# Fitting an antibody to a cold shock domain

A tyrosine on a short helix marks one side of this site, with an aspartate-bearing loop nearby. The target is a cold shock domain-containing protein from Betaproteobacteria, and the binder is an antibody Fv.

Target sequence: MANARYRGILNAYNPVKGIGFIRREKGKDVFVLYSDFVTADGDSAAVVGTQIEFELEEPQSPKGPRAKNVIIVG

Starting design: VH: EVQLVESGGGLVQPGGSLRLSCAASEFTISDYSMSWVRQAPGKGLEWVSVIHRRGVTHYADSVKGRFTISRDSSKNTLYLQMNSLRAEDTAVYYCARFLGRRGFDYWGQGTLVTVSS VL: DIQMTQPPSPLFASVGDRVTITCRASQSIKKYVAWYQQKPGKAPKLLIYKSSTLQSGVPSRFSGSGSETEFTLTISSLQPDDFATYYCQQNLRFPLTFGQGTKVEIK

Co-folded model of the target and the binder:
């Protein structure tokens, strides 16, 4: 089963708490935790401005969209 | 100069448990991602588990729920707790330092785990 | 999960040969492949990462290339020390996966 993958830009990221948001071309910012990164480096390369590939958590939380299987692109 | 020395391997019955240790020298293990990689006799390499600097862990599907990776920074030692062991877990287990997208740059000598009736 | 496929072993070669070992990923891994050399009874040794970057201390006769799904390791002039098994490994994302290995044996 293939899940849809989206792209965005890491708009905010708190490296101490490992919490951030991904800005999309359309839609609300998407919440991301350090543990959602499946990139081999984990969240070590996650800085504001980083290109991000991700899936959306289903079903969507009442708090808003959350990223899953997050990969830092480039 | 960097050294990783595995220990704790041996013969164990199916369903048994074993804890592997990996002592590191010349670097602080909590500053790096650390991993276990195994190799069944005459077979290829299989990644088992990783623990990141921040403590996030990942496991191969074949060991998920049975194996637990951990570390003790005060002893500069990495661990692999292996429970519910199966014949297919028989392998040399390597401890390795993981640099993410730069790969595994240092490896221990390996410790043999044999799961047999 | 991303499968890494190497051709069947062994690959027979003579000292002085140009040896090329291939590796195919089941989906794009960009350039995030590493190559390891392993000799019997020894731990693997990192040769190349990020497809083409040579690890410090590795002889320049080793080189790598490729991107996306197809990658190669090349030994420009095989030396006696190079008879070994070579593994490719994707390290874009978890779970990490290795190819099954390609053994380079004396012809």
């Amino acid at each position: 089963m293939a899940n849809a993958r989206y792209r965005g830009i890491l708009n905010a990221y708190n490296p101490v708490k490992g919490i951030g948001f991904i800005r999309r071309e359309k839609g609300k910012d998407v919440f991301v935790l350090y543990s959602d990164f499946v990139t081999a480096d984990g969240d070590s390369a996650a800085v504001v401005g980083t290109q991000i590939e991700f899936e959306l958590e289903e079903p969507q939380s009442p708090k808003g969209p959350r990223a899953k299987n997050v990969i830092i692109v480039g | 100069e960097v050294q990783l020395v595995e220990s704790g391997g041996g013969l164990v019955q199916p369903g048994g448990s074993l804890r592997l240790s990996c002592a590191a020298s010349e670097f602080t293990i909590s500053d790096y991602s650390m991993s276990w990689v195994r190799q069944a006799p005459g077979k290829g390499l299989e990644w088992v588990s990783v623990i990141h600097r921040r403590g996030v862990t990942h496991y191969a599907d074949s060991v998920k729920g049975r194996f637990t990776i951990s570390r003790d920074s005060s002893k500069n030692t990495l661990y692999l707790q292996m429970n519910s062991l199966r014949a297919e877990d028989t392998a040399v287990y390597y401890c390795a330092r993981f640099l993410g997208r730069r790969g595994f740059d240092y490896w221990g000598q390996g410790t043999l785990v044999t799961v047999s009736s | 999960d991303i499968q890494m496929t190497q051709p069947p072993s062994p690959l027979f070669a003579s000292v002085g040969d140009r040896v090329t070992i291939t590796c195919r990923a089941s989906q794009s891994i960009k350039k995030y492949v590493a190559w390891y050399q392993q000799k019997p009874g020894k731990a693997p040794k990192l040769l190349i990462y990020k497809s083409s970057t040579l690890q410090s201390g590795v002889p320049s006769r080793f080189s790598g290339s490729g991107s996306e799904t197809e990658f190669t390791l090349t030994i420009s002039s095989l030396q006696p020390d190079d008879f070994a098994t070579y593994y490719c490994q994707q390290n874009l994302r978890f779970p990490l996966t290795f190819g099954q290995g390609t053994k380079v044996e004396i012809k």

All structures and binding changes here are computed predictions, not measurements. H: and L: mark heavy- and light-chain residues, numbered sequentially along each chain; unprefixed residues belong to the target. Each step is compared with the reference, the best design so far, which only an improvement replaces.

## L:L92I

Does L:L92I gain or lose predicted affinity? It loses affinity. In CDR-L3, L:L92 makes a backbone-to-backbone hydrogen bond with A40. Isoleucine could in principle do the same, but the variant cannot be placed reliably, leaving the cause unclear.

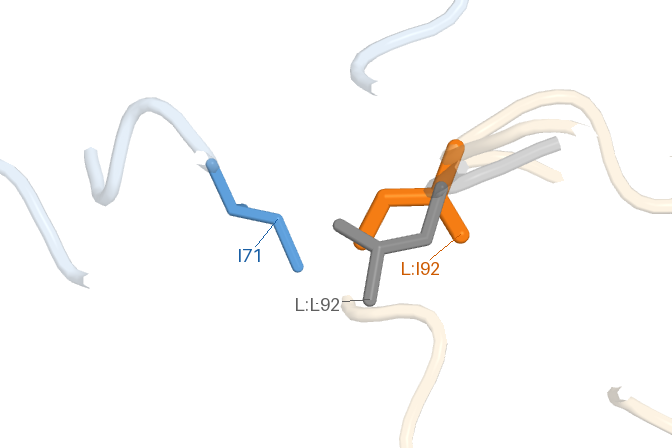
L:L92I near I71, with the old side chain gray, the new one orange and the target blue. Each close-up shows one of several predicted models, with close polar atoms joined by dashes; only those that persist from model to model count as bonds in the text.

## H:R101Q + L:R93L

Would H:R101Q + L:R93L bind better or worse? Neither; the prediction is about the same. Glutamine gives up the CDR-H3 salt bridge to D41, while leucine keeps touching V38 and removes a positive charge near R5. New bonds from CDR-L1 to E53 and I72 may offset this and other lost contacts.

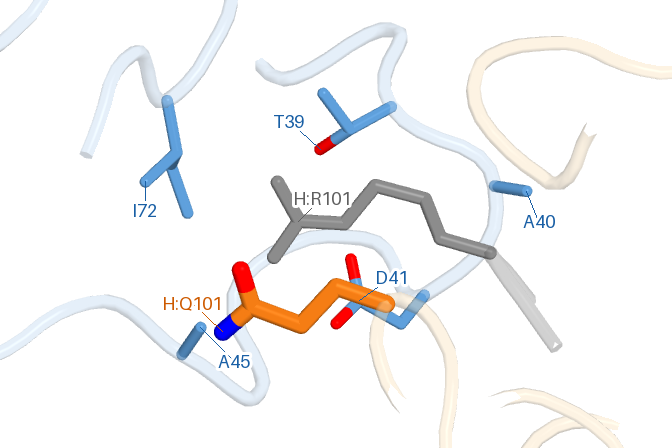
H:R101Q among T39, D41 and A45.

## H:V56S + L:L96Y

How is predicted binding affected by H:V56S + L:L96Y? Very negatively, with no dependable pose. In the reference, H:V56 of CDR-H2 rests against Y34, and L:L96 grazes A40. Serine may cover the aromatic ring poorly, or tyrosine may crowd A40; the pair cannot be separated.

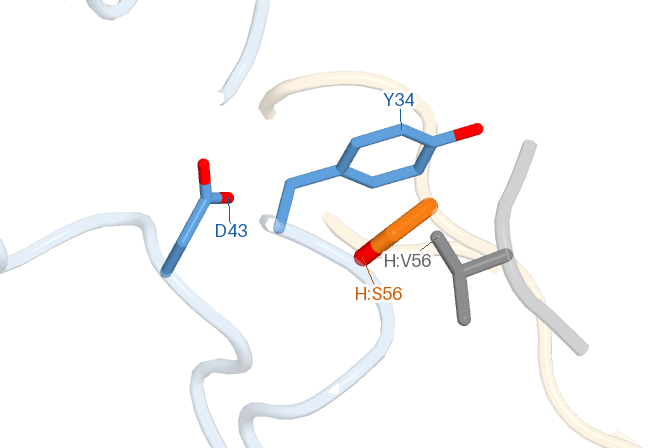
H:V56S beside Y34 and D43.

## H:H52K

What's the verdict on H:H52K? Neutral: predicted binding is unchanged. Histidine skims T39 through G42, and lysine only brushes A40. The added positive charge finds no salt bridge with nearby D41.

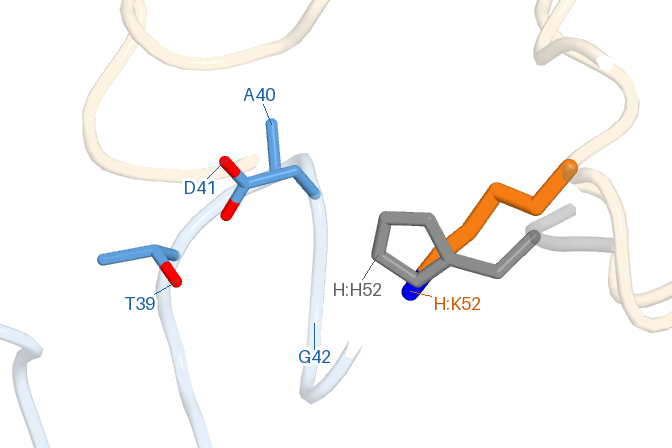
H:H52K along T39, A40, D41 and G42.

## H:H58L

Does H:H58L raise or lower the modelled affinity? It lowers it, and the binder's placement becomes uncertain. This CDR-H2 histidine makes only glancing contact with F37, too little to explain the loss.

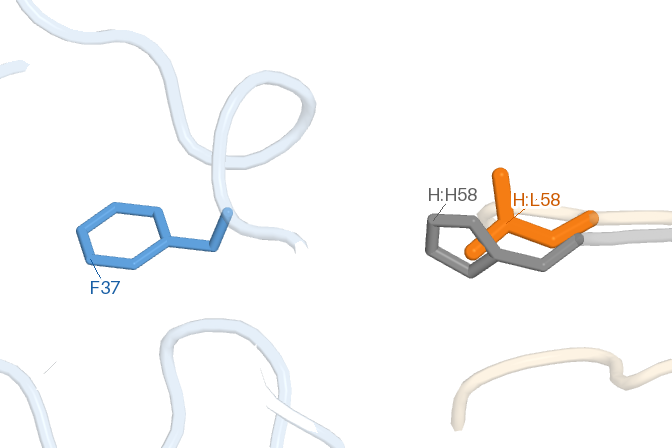
H:H58L near F37, with the variant laid onto the earlier design's pose.

## L:F94V

Is L:F94V expected to bind better or worse? Better, so it becomes the reference. Phenylalanine lies against T39 and A40, whereas valine nestles against V38; both hydrogen-bond to V38 through the backbone. A compact side chain probably seats CDR-L3 more comfortably, even though H:R101 loses its salt bridge to D41.

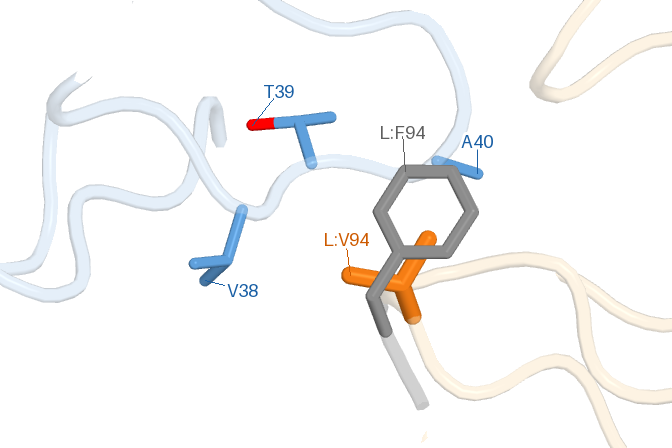
L:F94V against V38, T39 and A40.

## L:L92V

How does L:L92V affect computed binding? It doesn't, really. Valine keeps the backbone bond to A40 but drops the contact leucine now makes with I71. Since valine is also branched next to the backbone, branching alone seems not to explain isoleucine's earlier result.

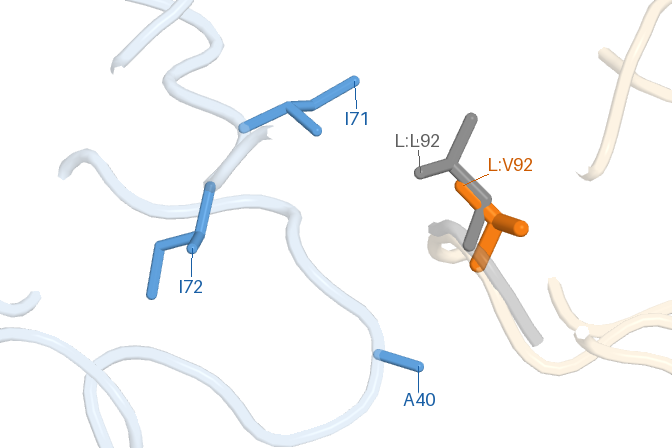
L:L92V near A40, I71 and I72.

## H:R54G + L:L92W

What's the verdict on H:R54G + L:L92W? Strongly unfavourable, with far weaker predicted binding and no settled pose. H:R54 hydrogen-bonds to the backbone of P15 and V16, leans on Y34 and forms a salt bridge with D43. Glycine can replace none of this, though tryptophan's bulk beside I71 may share the blame.

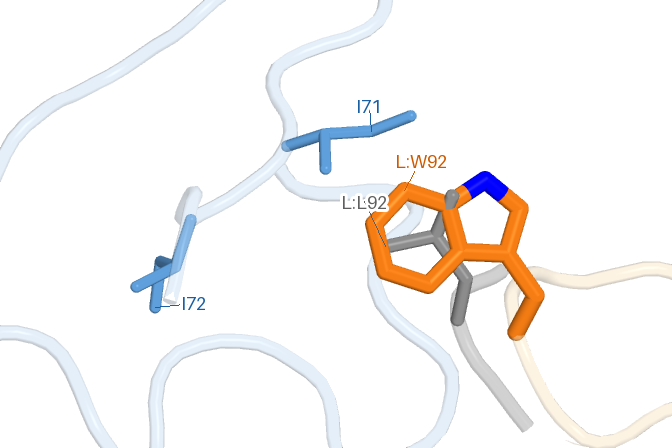
L:L92W beside I71 and I72.

## L:K30S

Does L:K30S gain or lose predicted affinity? Neither; affinity is conserved. This CDR-L1 lysine pairs with E53 but also sits near positively charged R7. Serine makes no lasting contact, so attraction and repulsion may disappear together.

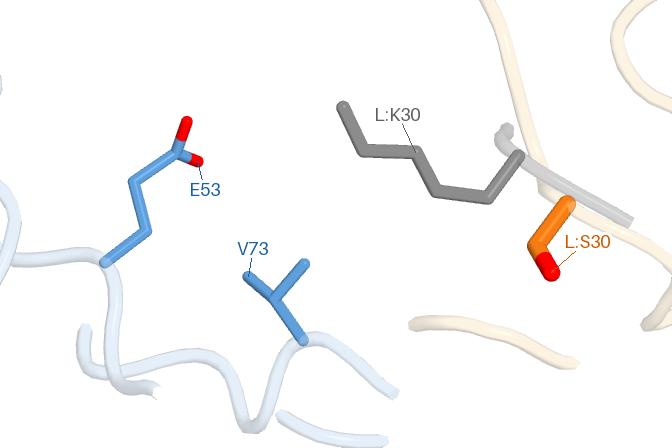
L:K30S near E53 and V73.

## H:G100R

Would H:G100R bind better or worse? Better in the prediction, and it is carried forward. Glycine hardly reaches A40 and D41, while arginine extends from CDR-H3 to lie against S44 and A45 and hydrogen-bond to the S44 backbone. Neighbouring H:R101 also regains a backbone bond to D41. Longer reach and positive charge plausibly suit this acidic loop.

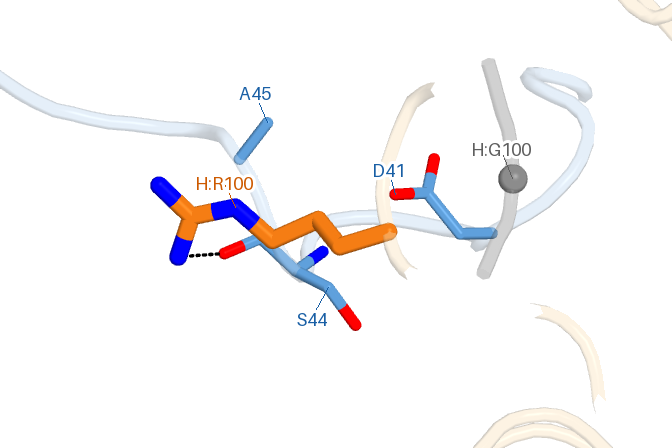
H:G100R near D41, S44 and A45, with the old binder laid onto the new pose.

## H:R53K

How is modelled binding affected by H:R53K? Hardly at all. Arginine only brushes S44, and lysine keeps the charge without any persistent contact, so there seems little to lose.

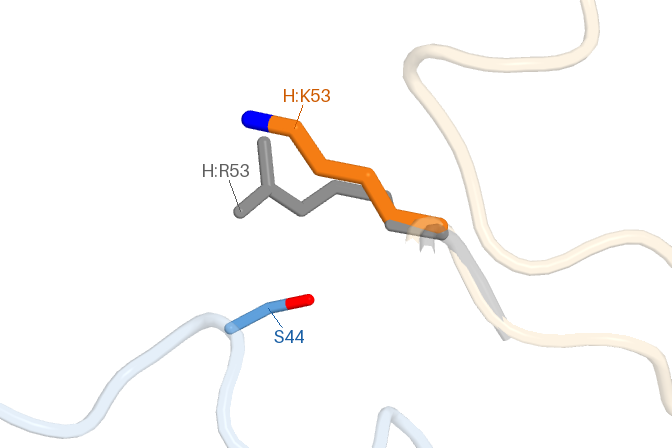
H:R53K near S44.

## H:R53N + H:R54N

What's the verdict on H:R53N + H:R54N? Unfavourable, with weaker predicted binding. H:N53 grazes S44 as before. H:N54 still meets Y34 and hydrogen-bonds to D43, but the salt bridge and the bonds to P15 and V16 vanish. That points to position 54, although both substitutions remove a positive charge.

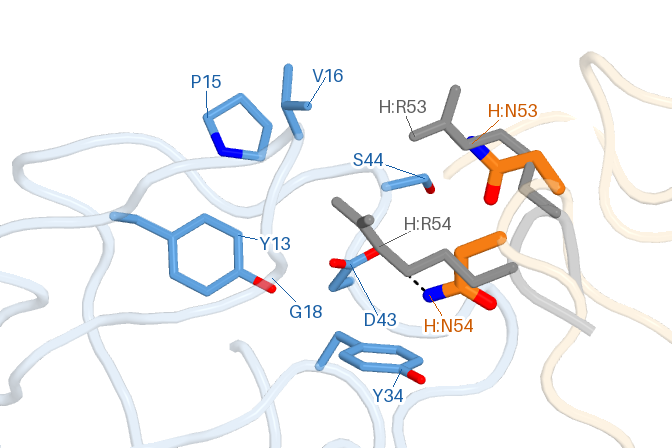
H:R53N + H:R54N near P15, V16, Y34, D43 and S44.

## H:F98L + L:N91V

Does H:F98L + L:N91V gain or lose computed affinity? It gains affinity, and both substitutions enter the reference. Leucine covers A40 and D41 as phenylalanine did, and valine, like asparagine, just reaches A40. The differences lie elsewhere: H:H52 bonds to the G42 backbone, L:Y32 bonds to the G74 backbone and H:R101 meets T39, while H:R100 lets go of S44. The gain may come from this resettling, and neither substitution can be credited alone.

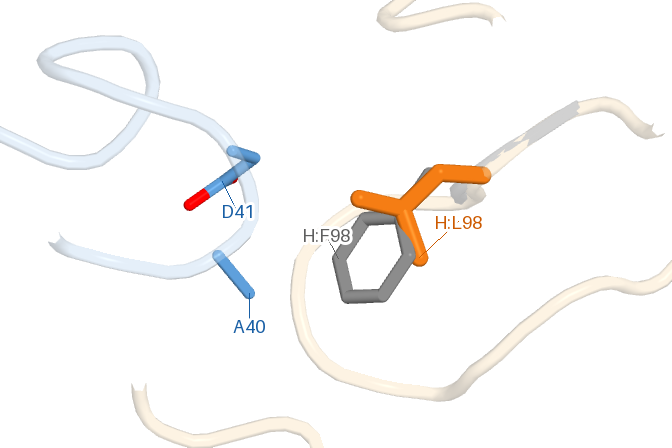
H:F98L against A40 and D41.

## L:R93W

Is L:R93W predicted to bind better or worse? Worse than the reference. Tryptophan keeps arginine's contacts with V38 and I71 and replaces the like-charge pairing with R5 by direct packing. However, H:H52 loses its bond to G42, so the rigid ring may shift the wider fit.

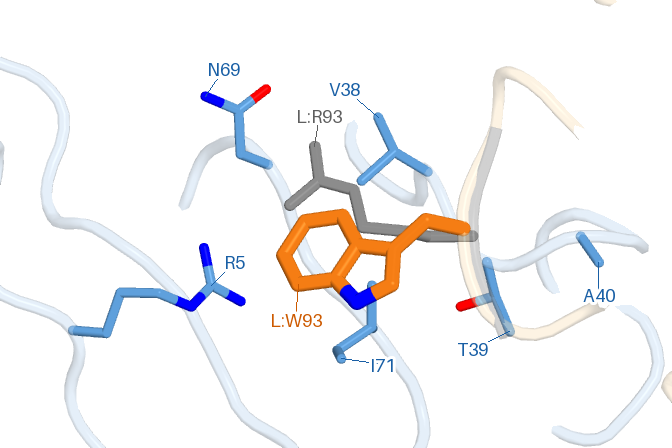
L:R93W among R5, V38 and I71.

## H:R53K + L:V94I

How is predicted binding affected by H:R53K + L:V94I? Negatively. Lysine skims S44 as arginine does. Isoleucine retains the backbone bond to V38 but loses valine's packing there, and contacts with S35, D43 and G74 slip elsewhere. Since H:R53K was neutral in an earlier reference, the larger side chain at L:94 is the likelier cause.

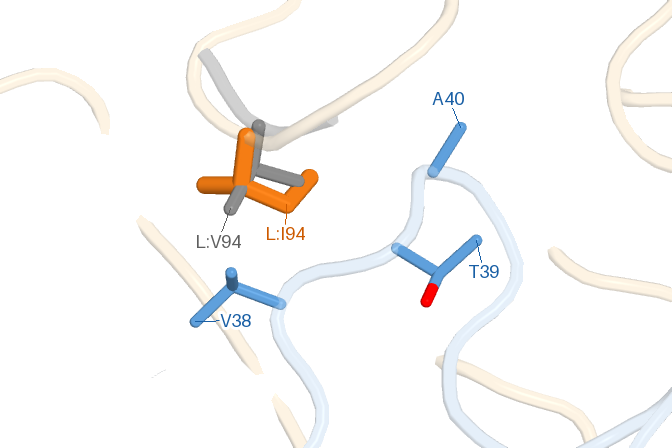
L:V94I beside V38, T39 and A40.

## L:L92H

What's the verdict on L:L92H? Neutral, with predicted binding unchanged. Histidine loses leucine's contact with I71 but preserves the backbone bond to A40. As with valine, that bond appears to matter more than the side-chain packing.

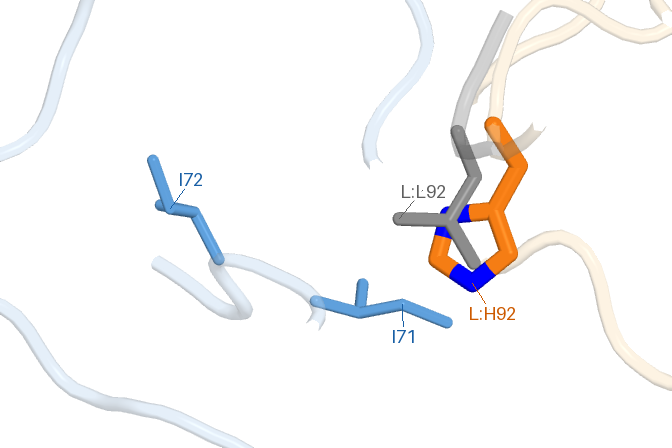
L:L92H near I71 and I72.

## H:H52F

Does H:H52F gain or lose modelled affinity? Neither; it holds steady. Phenylalanine lies on D41 and G42 as histidine does, but cannot hydrogen-bond to G42. A new bond from H:S33 to D41 may compensate.

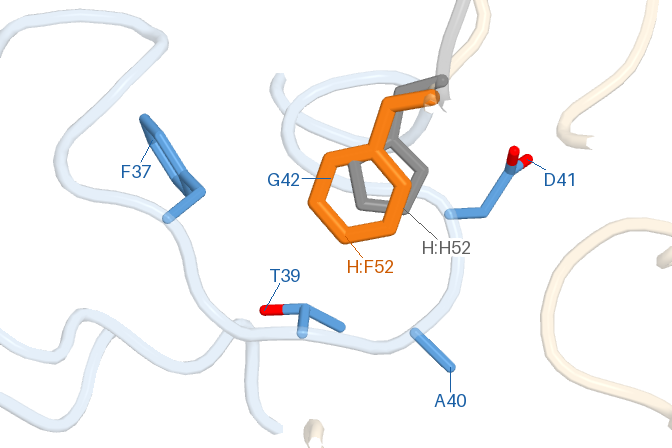
H:H52F against D41 and G42.

## H:S33R

Would H:S33R bind better or worse? Far worse in the prediction, which yields no trustworthy arrangement. This CDR-H1 serine sits at the edge of D41. Arginine offers a complementary charge, but there may be no room for it.

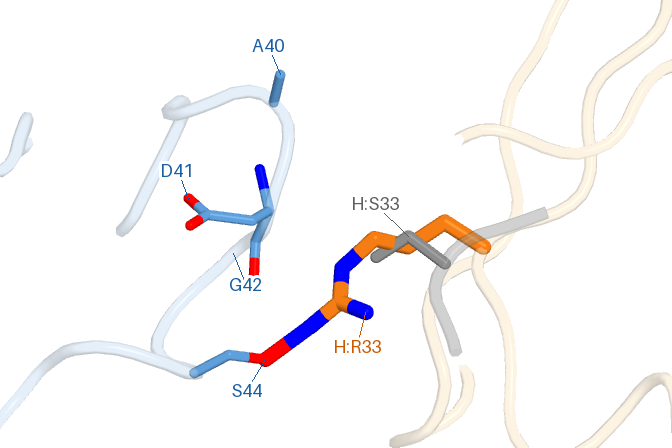
H:S33R near A40, D41, G42 and S44.

## The resulting design

The best design carries H:F98L + H:G100R + L:N91V + L:F94V. It is predicted to bind far better than the start, with a confidently modelled interface.

Final design: VH: EVQLVESGGGLVQPGGSLRLSCAASEFTISDYSMSWVRQAPGKGLEWVSVIHRRGVTHYADSVKGRFTISRDSSKNTLYLQMNSLRAEDTAVYYCARLLRRRGFDYWGQGTLVTVSS VL: DIQMTQPPSPLFASVGDRVTITCRASQSIKKYVAWYQQKPGKAPKLLIYKSSTLQSGVPSRFSGSGSETEFTLTISSLQPDDFATYYCQQVLRVPLTFGQGTKVEIK

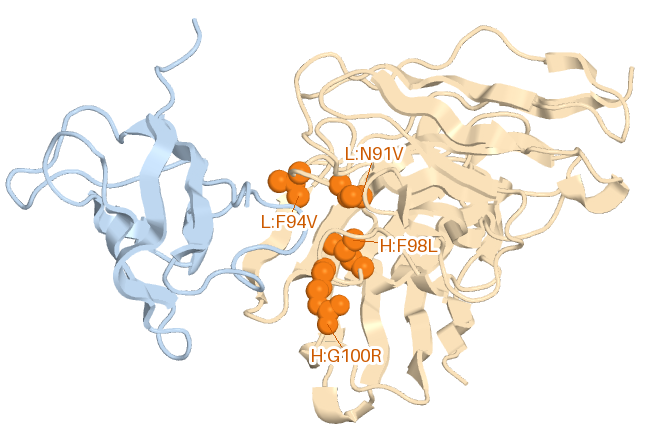
The final complex, with the target pale blue, the binder pale orange and the side chains that differ from the start as orange spheres.

## What this target wants

The predictions favor a long, positive hydrogen-bond donor at H:54, where arginine links P15, V16, Y34 and D43, with hydrophobic H:V56 alongside on Y34. In CDR-L3, they favor backbone bonds from L:92 to A40 and from L:94 to V38, with compact valine at L:94. Leucine, valine and histidine all serve at L:92.

Around the loop from T39 to A45, they favor arginine at H:100, although its S44 contacts do not persist, and leucine at H:98 together with valine at L:91. H:R101 contacts T39 and I72 in the final model, so its original salt bridge appears dispensable. L:30, H:52 and H:53 each tolerate some change.

The predictions disfavor arginine at H:33, tryptophan at L:93, isoleucine at L:92 and leucine at H:58. Shortening H:R54, putting isoleucine at L:94 and introducing H:V56S, L:L96Y or L:L92W also look risky, though that evidence comes from paired substitutions.